Target, phosphoribosylformylglycinamidine synthase subunit PurS: MTAFTATVTVRLKRGVLDPEAETTQRSLERLGFDLNDLRSADVFELDLDADSAEDAAERAEEMAERLLANPTIHDYDIEVTDAE

Starting antibody Fv, numbered sequentially along each chain: VH: QVQLQESGPGLVKPSETLSLTCSVSGASDKKQASIWIRQPAGKGLEWIGRFLSPRVKLYNPSLRSRVTMSVDTSKNQFSLKLTSVTAADTAVYYCAREDNDYSEGDRKNYWGQGTLVTVSS VL: DIQMTQSPATLSASVGDRVSITCRASQSVDDHLAWYQQKPGKAPKLLIYKATGLESGVPSRFSGSGSGSEFTLTISSLQPDDFAIYYCQQLKYMPLTFGQGTKVEIK

Computed backbone of the complex, before any changes:
Amino acid sequence: MTAFTATVTVRLKRGVLDPEAETTQRSLERLGFDLNDLRSADVFELDLDADSAEDAAERAEEMAERLLANPTIHDYDIEVTDAE
Amino acid sequence: QVQLQESGPGLVKPSETLSLTCSVSGASDKKQASIWIRQPAGKGLEWIGRFLSPRVKLYNPSLRSRVTMSVDTSKNQFSLKLTSVTAADTAVYYCAREDNDYSEGDRKNYWGQGTLVTVSS
Amino acid sequence: DIQMTQSPATLSASVGDRVSITCRASQSVDDHLAWYQQKPGKAPKLLIYKATGLESGVPSRFSGSGSGSEFTLTISSLQPDDFAIYYCQQLKYMPLTFGQGTKVEIK
Repeated sequence: MTAFTATVTVRLKRGVLDPEAETTQRSLERLGFDLNDLRSADVFELDLDADSAEDAAERAEEMAERLLANPTIHDYDIEVTDAE
Repeated sequence: QVQLQESGPGLVKPSETLSLTCSVSGASDKKQASIWIRQPAGKGLEWIGRFLSPRVKLYNPSLRSRVTMSVDTSKNQFSLKLTSVTAADTAVYYCAREDNDYSEGDRKNYWGQGTLVTVSS
Repeated sequence: DIQMTQSPATLSASVGDRVSITCRASQSVDDHLAWYQQKPGKAPKLLIYKATGLESGVPSRFSGSGSGSEFTLTISSLQPDDFAIYYCQQLKYMPLTFGQGTKVEIK
């Protein structure tokens, strides 16, 4: 077992309404910034022990499917790096 | 028998997007990974990425900002897109597939024949 | 990135010879190592997975050994079909790096 960092990025699916993002964009526009769109994401950095980077990615996928994301309304992506 | 064939344009202009498709014929009822590898002229092999599922895609960090892989299971195809190409992206591109049948203890690895993509004005 | 260093760079041998190619990783990759054969103008072919496992359809004259940071591909009796370039690849850490290759040629 070797330490890896798995980074899980969770976003709303395209086409899912995000009123908080719309409100945030409008606030930035009132402050004088020009934007065409605004989207946000949650990022989870998981430090875990695994046999390989692929094993770490599979474990992170399970955590995302069971808890970190709602697959109905979210997409997520996983990156894996060495913990060093 | 499983066979893989790369297809796509052989010539791409700098700054444009390189797009390749790998067509797979044969059995597909096993857990599988879809893989892209490239080999620049006079150089060794470079791993591009490994698609495990729609949500788990492992990319070479040096290419991650420019690379997208996708799978179309209904057509038995998987694809590679590489944006903002330069002459350094000129290479033979290989698609590969790894089948892993844990119930039988067999694993098999299959490669396409490769396709040369040249990035030039 | 894990550097994979192969030796020798070129190996001249005769049909029937026993030959060995060494692959060293810059840090331990446990048994997450594969060996490939590539002939001119053709795609690489997987020979060995998990350091020692023989891929289906690969002749038994090919064998892999080692673990951790040092690995060996051995061809017990070199055949005319075996003159090619051989690559190792580690699969433990991202990116999944290859060695620079070893060319096996006719003496």

All structures and outcomes here were computed by a predictive model, and none was measured in an experiment.

## Candidate 1: heavy-chain 58

The heavy-chain mutation L to I at position 58 ranked lower than the starting design. In CDR-H2, the leucine had rested against target E54. Isoleucine branches closer to the backbone and may have fitted less well, but the model could not place this candidate reliably.

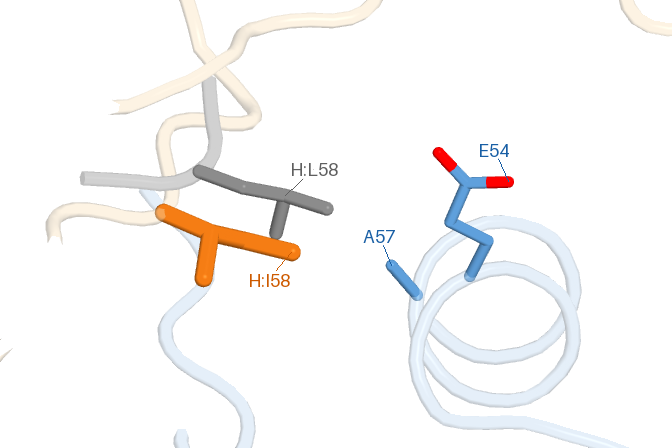
Heavy-chain L to I at position 58 near target E54 and A57, with the old side chain gray, the new one orange and target residues blue. Each close-up shows one of several predicted models, with close polar atoms joined by dashes; some don't hold up in repeat predictions, and the text doesn't count them.

## Candidate 2: heavy-chain 56 and 58, light-chain 92

Heavy-chain V to Y at position 56 and L to I at position 58, with light-chain K to N at position 92, made binding less likely, by the model. Heavy-chain V56 and L58 had touched target E61 and E54, respectively. Light-chain K92 had hydrogen-bonded to target T2, leaned on F4 and paired backbones with A53. The new arrangement was uncertain, and no single mutation could be blamed.

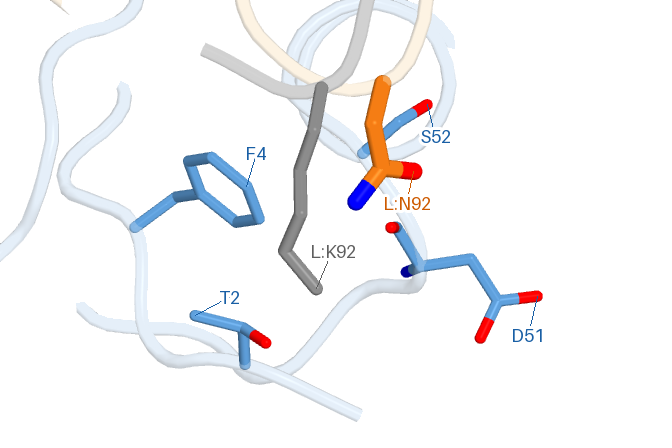
Light-chain K to N at position 92, overlaid on the earlier pose, with target T2, F4, D51 and S52.

## Candidate 3: heavy-chain 50 and 58, light-chain 30

A weaker binder was expected from heavy-chain R to G at position 50 and L to F at position 58, plus light-chain D to I at position 30. Both heavy-chain residues had met target E54, the arginine through a salt bridge, while light-chain D30 had only grazed target T2 and D51. Losing the bridge was a plausible cost, though no dependable structure emerged.

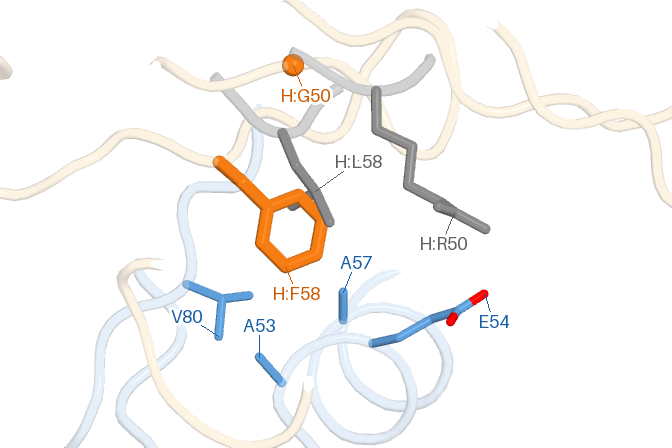
Heavy-chain R to G at position 50 and L to F at position 58, with target A53, E54, A57 and V80.

## Candidate 4: heavy-chain 58

With heavy-chain L to N at position 58, the design ranked lower. A polar amide replaced the hydrocarbon that had lain against target E54, and the complex could not be modelled with confidence. Since isoleucine had also fallen short, both leucine's shape and its nonpolar character may have mattered.

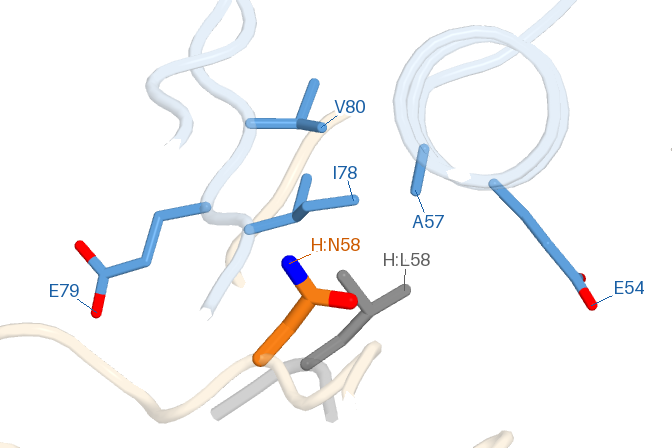
Heavy-chain L to N at position 58, with target E54, A57 and I78 to V80.

## Candidate 5: heavy-chain 53 and 55

Heavy-chain S to Y at position 53 and R to L at position 55 gave a candidate less likely to bind, by the model. The serine had hydrogen-bonded to target E61. The arginine had bridged to target E65 and touched Y76, despite sitting near the positive K13. Relieving that repulsion perhaps did not repay the loss of polar partners, but the new contacts were unresolved.

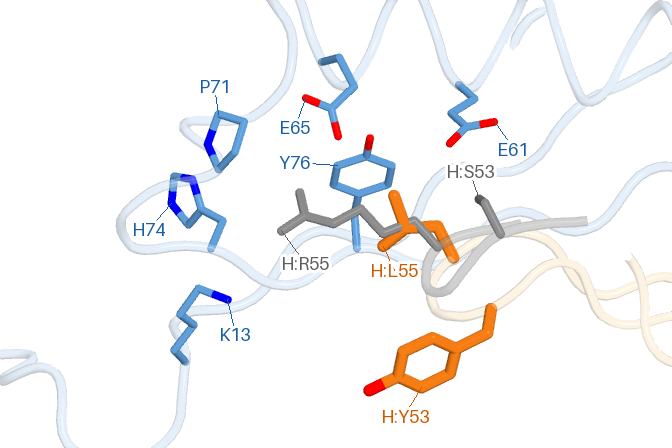
Heavy-chain S to Y at position 53 and R to L at position 55, with target K13, E61, E65 and Y76.

## Candidate 6: heavy-chain 52 and 54, light-chain 93

Heavy-chain L to S at position 52 and P to K at position 54, with light-chain Y to L at position 93, ranked higher and replaced the starting sequence as the working design. Heavy-chain S52 gave up leucine's contact with target E54 and only brushed E61. Where proline had lacked a steady partner, heavy-chain K54 lay against target E61 and formed a salt bridge with E65. Light-chain L93 covered target T2, F4 and D82, as tyrosine had.

Nearby, heavy-chain R55 traded its packing against target Y76 for a hydrogen bond to that residue's backbone and a salt bridge with D77. Better pairing with this acidic surface may have helped, although no mutation was tested alone.

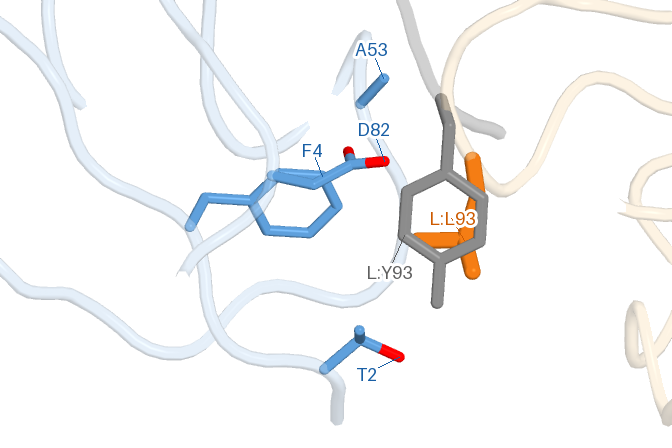
Light-chain Y to L at position 93, with target T2, F4, A53 and D82.

## Candidate 7: heavy-chain 56

Heavy-chain V to Y at position 56 was expected to weaken binding. Valine had nestled among target A57, E61 and I78. Tyrosine kept A57 and I78 but left E61, reaching E58 and hydrogen-bonding to E54. The salt bridges from heavy-chain K54 and R55 disappeared, suggesting that the large ring disturbed its neighbours.

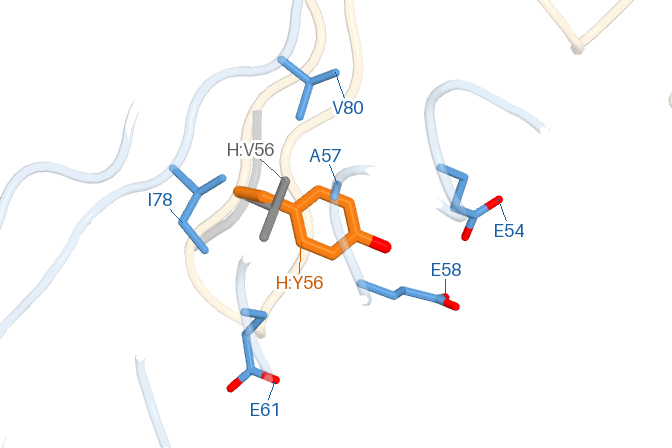
Heavy-chain V to Y at position 56, with target E54, A57, E58, E61 and I78.

## Candidate 8: light-chain 94

Light-chain M to I at position 94 made the design far more likely to bind, by the model, and was carried forward. This CDR-L3 residue still sat against target A53, V80 and T81, while its contact with D82 became a hydrogen bond involving the backbone. A compact, less flexible side chain may have seated the loop better against the target strand.

Heavy-chain S52 and S53 also gained hydrogen bonds to target E54 and E61, respectively. The salt bridges from heavy-chain K54 and R55 were lost here too, so they appeared dispensable.

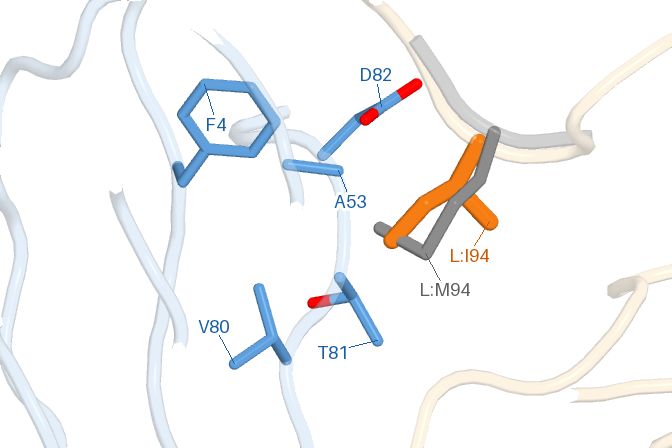
Light-chain M to I at position 94, with target F4, A53, V80, T81 and D82.

## Candidate 9: heavy-chain 55 and 59, light-chain 32

Combining heavy-chain R to E at position 55 and Y to F at position 59 with light-chain H to R at position 32 ranked far lower. Heavy-chain E55 kept the backbone pairing with target I78, but lost arginine's contacts with Y76 and put a negative charge beside D77. That repulsion was a likely contributor. Heavy-chain F59 still touched target E79, and light-chain R32 exchanged a hydrogen bond to target D51 for one to S52 and a salt bridge with D55.

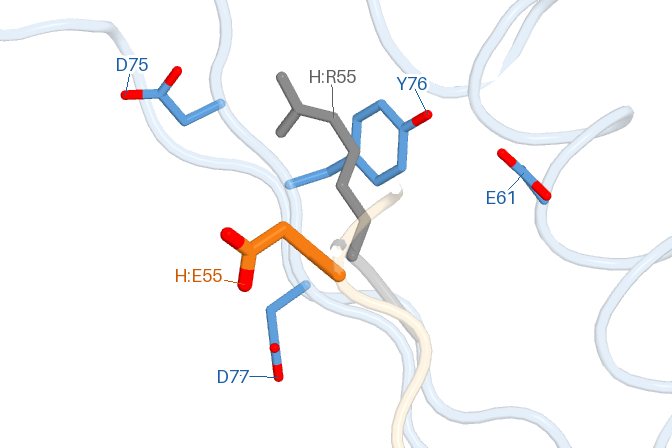
Heavy-chain R to E at position 55, with target E61, D75, Y76 and D77.

## Candidate 10: heavy-chain 50, light-chain 91

A much weaker binder was expected after heavy-chain R to N at position 50 and light-chain L to F at position 91. The short, neutral asparagine lost the salt bridge with target E54, which also lost its hydrogen bond from heavy-chain S52 and now lay near the acidic heavy-chain E98. Light-chain 91 merely skimmed target S52 and A53 either way. The contacts thus pointed to the missing arginine, without isolating it.

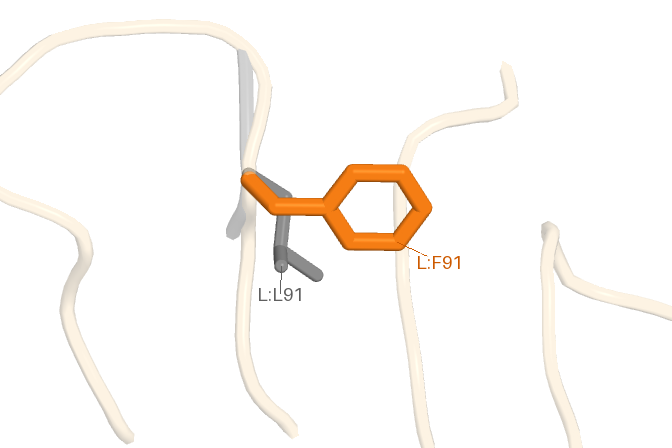
Light-chain L to F at position 91, with no target residue close enough to draw.

## Candidate 11: heavy-chain 31 and 53, light-chain 94

Heavy-chain K to H at position 31 and S to R at position 53, with light-chain I to Y at position 94, left binding far less likely, by the model. Target E61 had received a salt bridge from heavy-chain K31 and a hydrogen bond from heavy-chain S53, and both partners were replaced. Tyrosine may also have crowded isoleucine's site at target A53, V80 and T81. No trustworthy pose was available to separate these explanations.

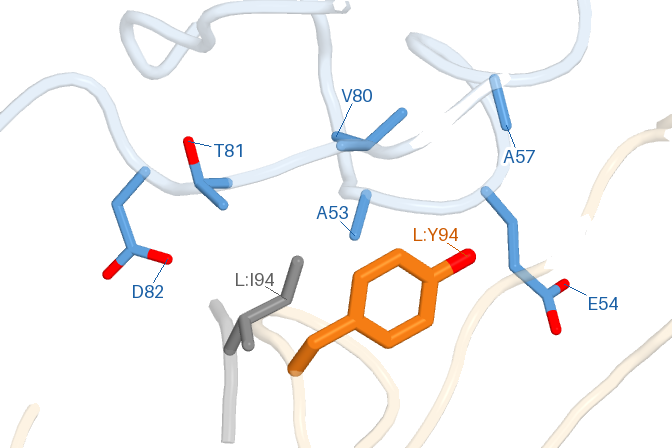
Light-chain I to Y at position 94, with target A53, V80, T81 and D82.

## Candidate 12: heavy-chain 56 and 57

Heavy-chain V to S at position 56 and K to R at position 57 were expected to give a stronger binder, and both entered the working design. Serine lost valine's contact with target A57, stayed against E61 and I78, and added a hydrogen bond to E61. Arginine preserved the backbone pairing with target I78 and V80 and added a salt bridge with D77.

Heavy-chain K31 gained a bridge to target E58, and heavy-chain S52 switched from target E54 to E61 as heavy-chain S53 let go. Both mutations supplied partners for carboxylates, so either or both could have helped.

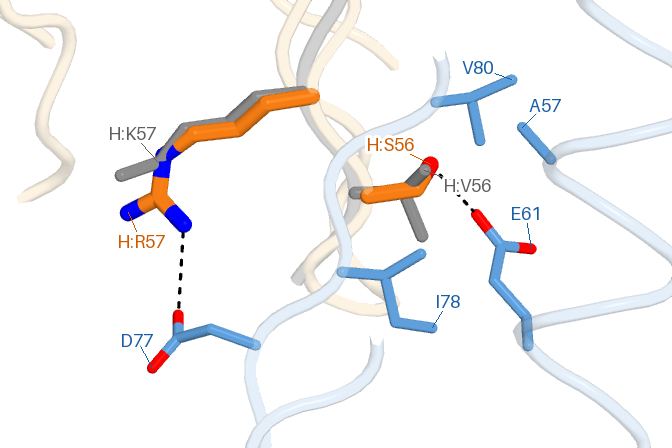
Heavy-chain V to S at position 56 and K to R at position 57, with target A57, E61, D77, I78 and V80.

## Candidate 13: heavy-chain 106

Heavy-chain D to E at position 106 ranked about level with the working design and was not kept. Neither acid made a lasting target contact from this CDR-H3 site, which probably explained why the extra length mattered little.

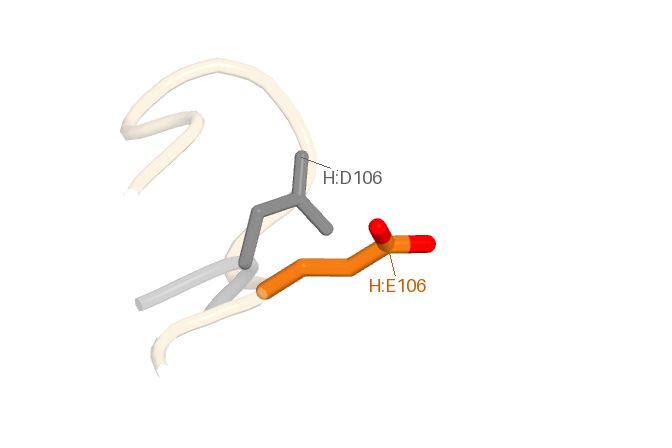
Heavy-chain D to E at position 106, with no target residue within drawing range.

## Candidate 14: heavy-chain 104

Predicted binding was essentially unchanged by heavy-chain E to T at position 104, and the glutamate stayed. Removing a negative charge might help against an acidic target, but this CDR-H3 position did not consistently engage it with either residue.

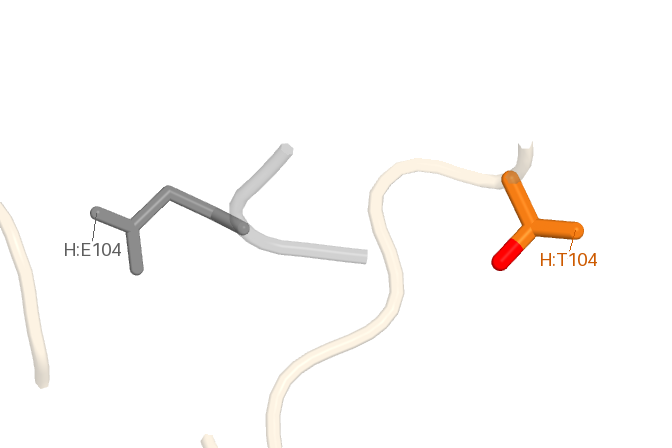
Heavy-chain E to T at position 104, with the old binder overlaid on the new pose and no target residue near enough to show.

## Candidate 15: heavy-chain 56

The design ranked far lower with heavy-chain S to M at position 56. Methionine touched target A57, E61 and I78 but could not replace serine's hydrogen bond to E61. That glutamate also lost its links to heavy-chain K31 and S52. Together with the tyrosine result, this suggested that large side chains here disrupted the surrounding polar contacts.

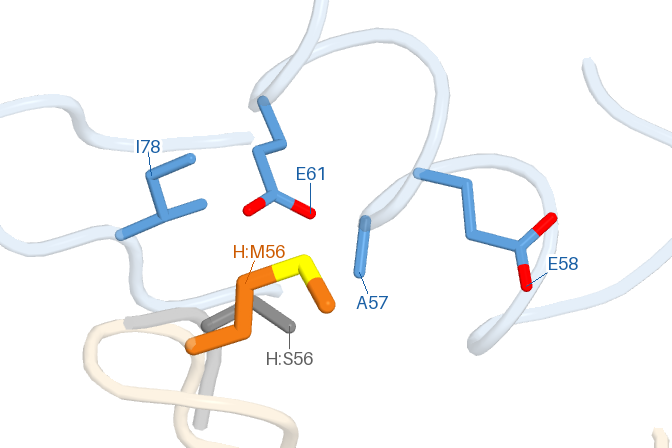
Heavy-chain S to M at position 56, with target A57, E58, E61 and I78.

## Candidate 16: light-chain 30

After light-chain D to S at position 30, binding was about as likely as before, by the model, and the mutation was dropped. Both residues only brushed target D51. Light-chain H32 gained some packing against that aspartate, with no evident benefit.

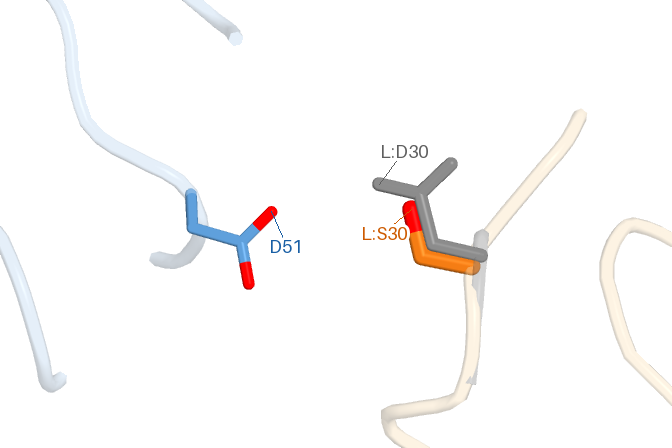
Light-chain D to S at position 30, with target D51.

## Candidate 17: heavy-chain 103 and 109

Heavy-chain S to E at position 103 and N to E at position 109 left the ranking much the same and were not adopted. Neither CDR-H3 position had a stable target partner before or after, so the added charges were probably too remote to matter.

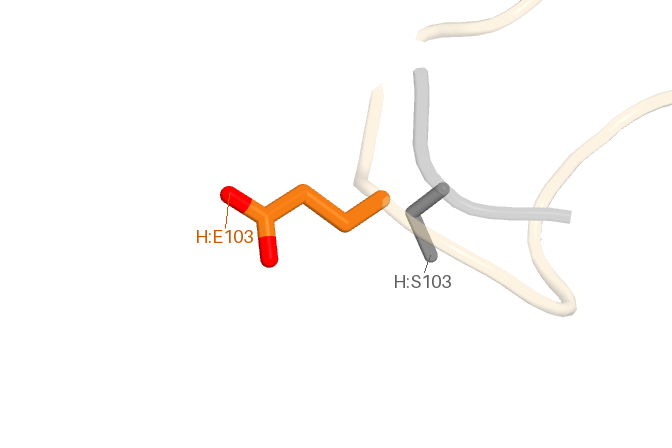
Heavy-chain S to E at position 103, with no target residue close enough to appear.

## The final design and what the predictions favored

Candidate 12 was the best overall and ranked far higher than the start. It combined the mutations of candidates 6, 8 and 12, giving heavy-chain S52, K54, S56 and R57 and light-chain L93 and I94.

Final sequence: VH: QVQLQESGPGLVKPSETLSLTCSVSGASDKKQASIWIRQPAGKGLEWIGRFSSKRSRLYNPSLRSRVTMSVDTSKNQFSLKLTSVTAADTAVYYCAREDNDYSEGDRKNYWGQGTLVTVSS VL: DIQMTQSPATLSASVGDRVSITCRASQSVDDHLAWYQQKPGKAPKLLIYKATGLESGVPSRFSGSGSGSEFTLTISSLQPDDFAIYYCQQLKLIPLTFGQGTKVEIK

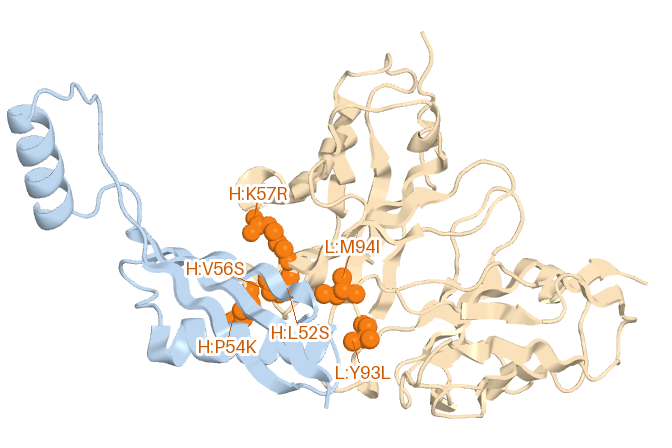
The whole final complex, with the target pale blue, the binder pale orange and side chains that differ from the start as orange spheres.

The predictions favored an interface carried mainly by CDR-H2 and CDR-L3. Heavy-chain 55 and 57 paired backbones with the target strand at I78 and V80. Positive side chains met the surrounding acids: heavy-chain R50 at target E54, K31 at E58 and E61, R55 and R57 at D77, and framework R64 at E79. Small hydrogen-bond donors at heavy-chain 52 and 56 suited target E61.

The clearest single gain came from compact, nonpolar isoleucine at light-chain 94, against target A53, V80 and T81. Beside it, light-chain L93 covered target T2 and F4, while light-chain K92 and H32 hydrogen-bonded to the target backbone around D51.

The predictions argued against bulk at heavy-chain 56 and, in the starting design, isoleucine or asparagine at heavy-chain 58. Removing heavy-chain R50, or placing an acid at heavy-chain 55 or tyrosine at light-chain 94, also looked unfavorable, though these were seen only alongside other mutations. The changes tried in CDR-H3, and serine at light-chain 30, made little difference.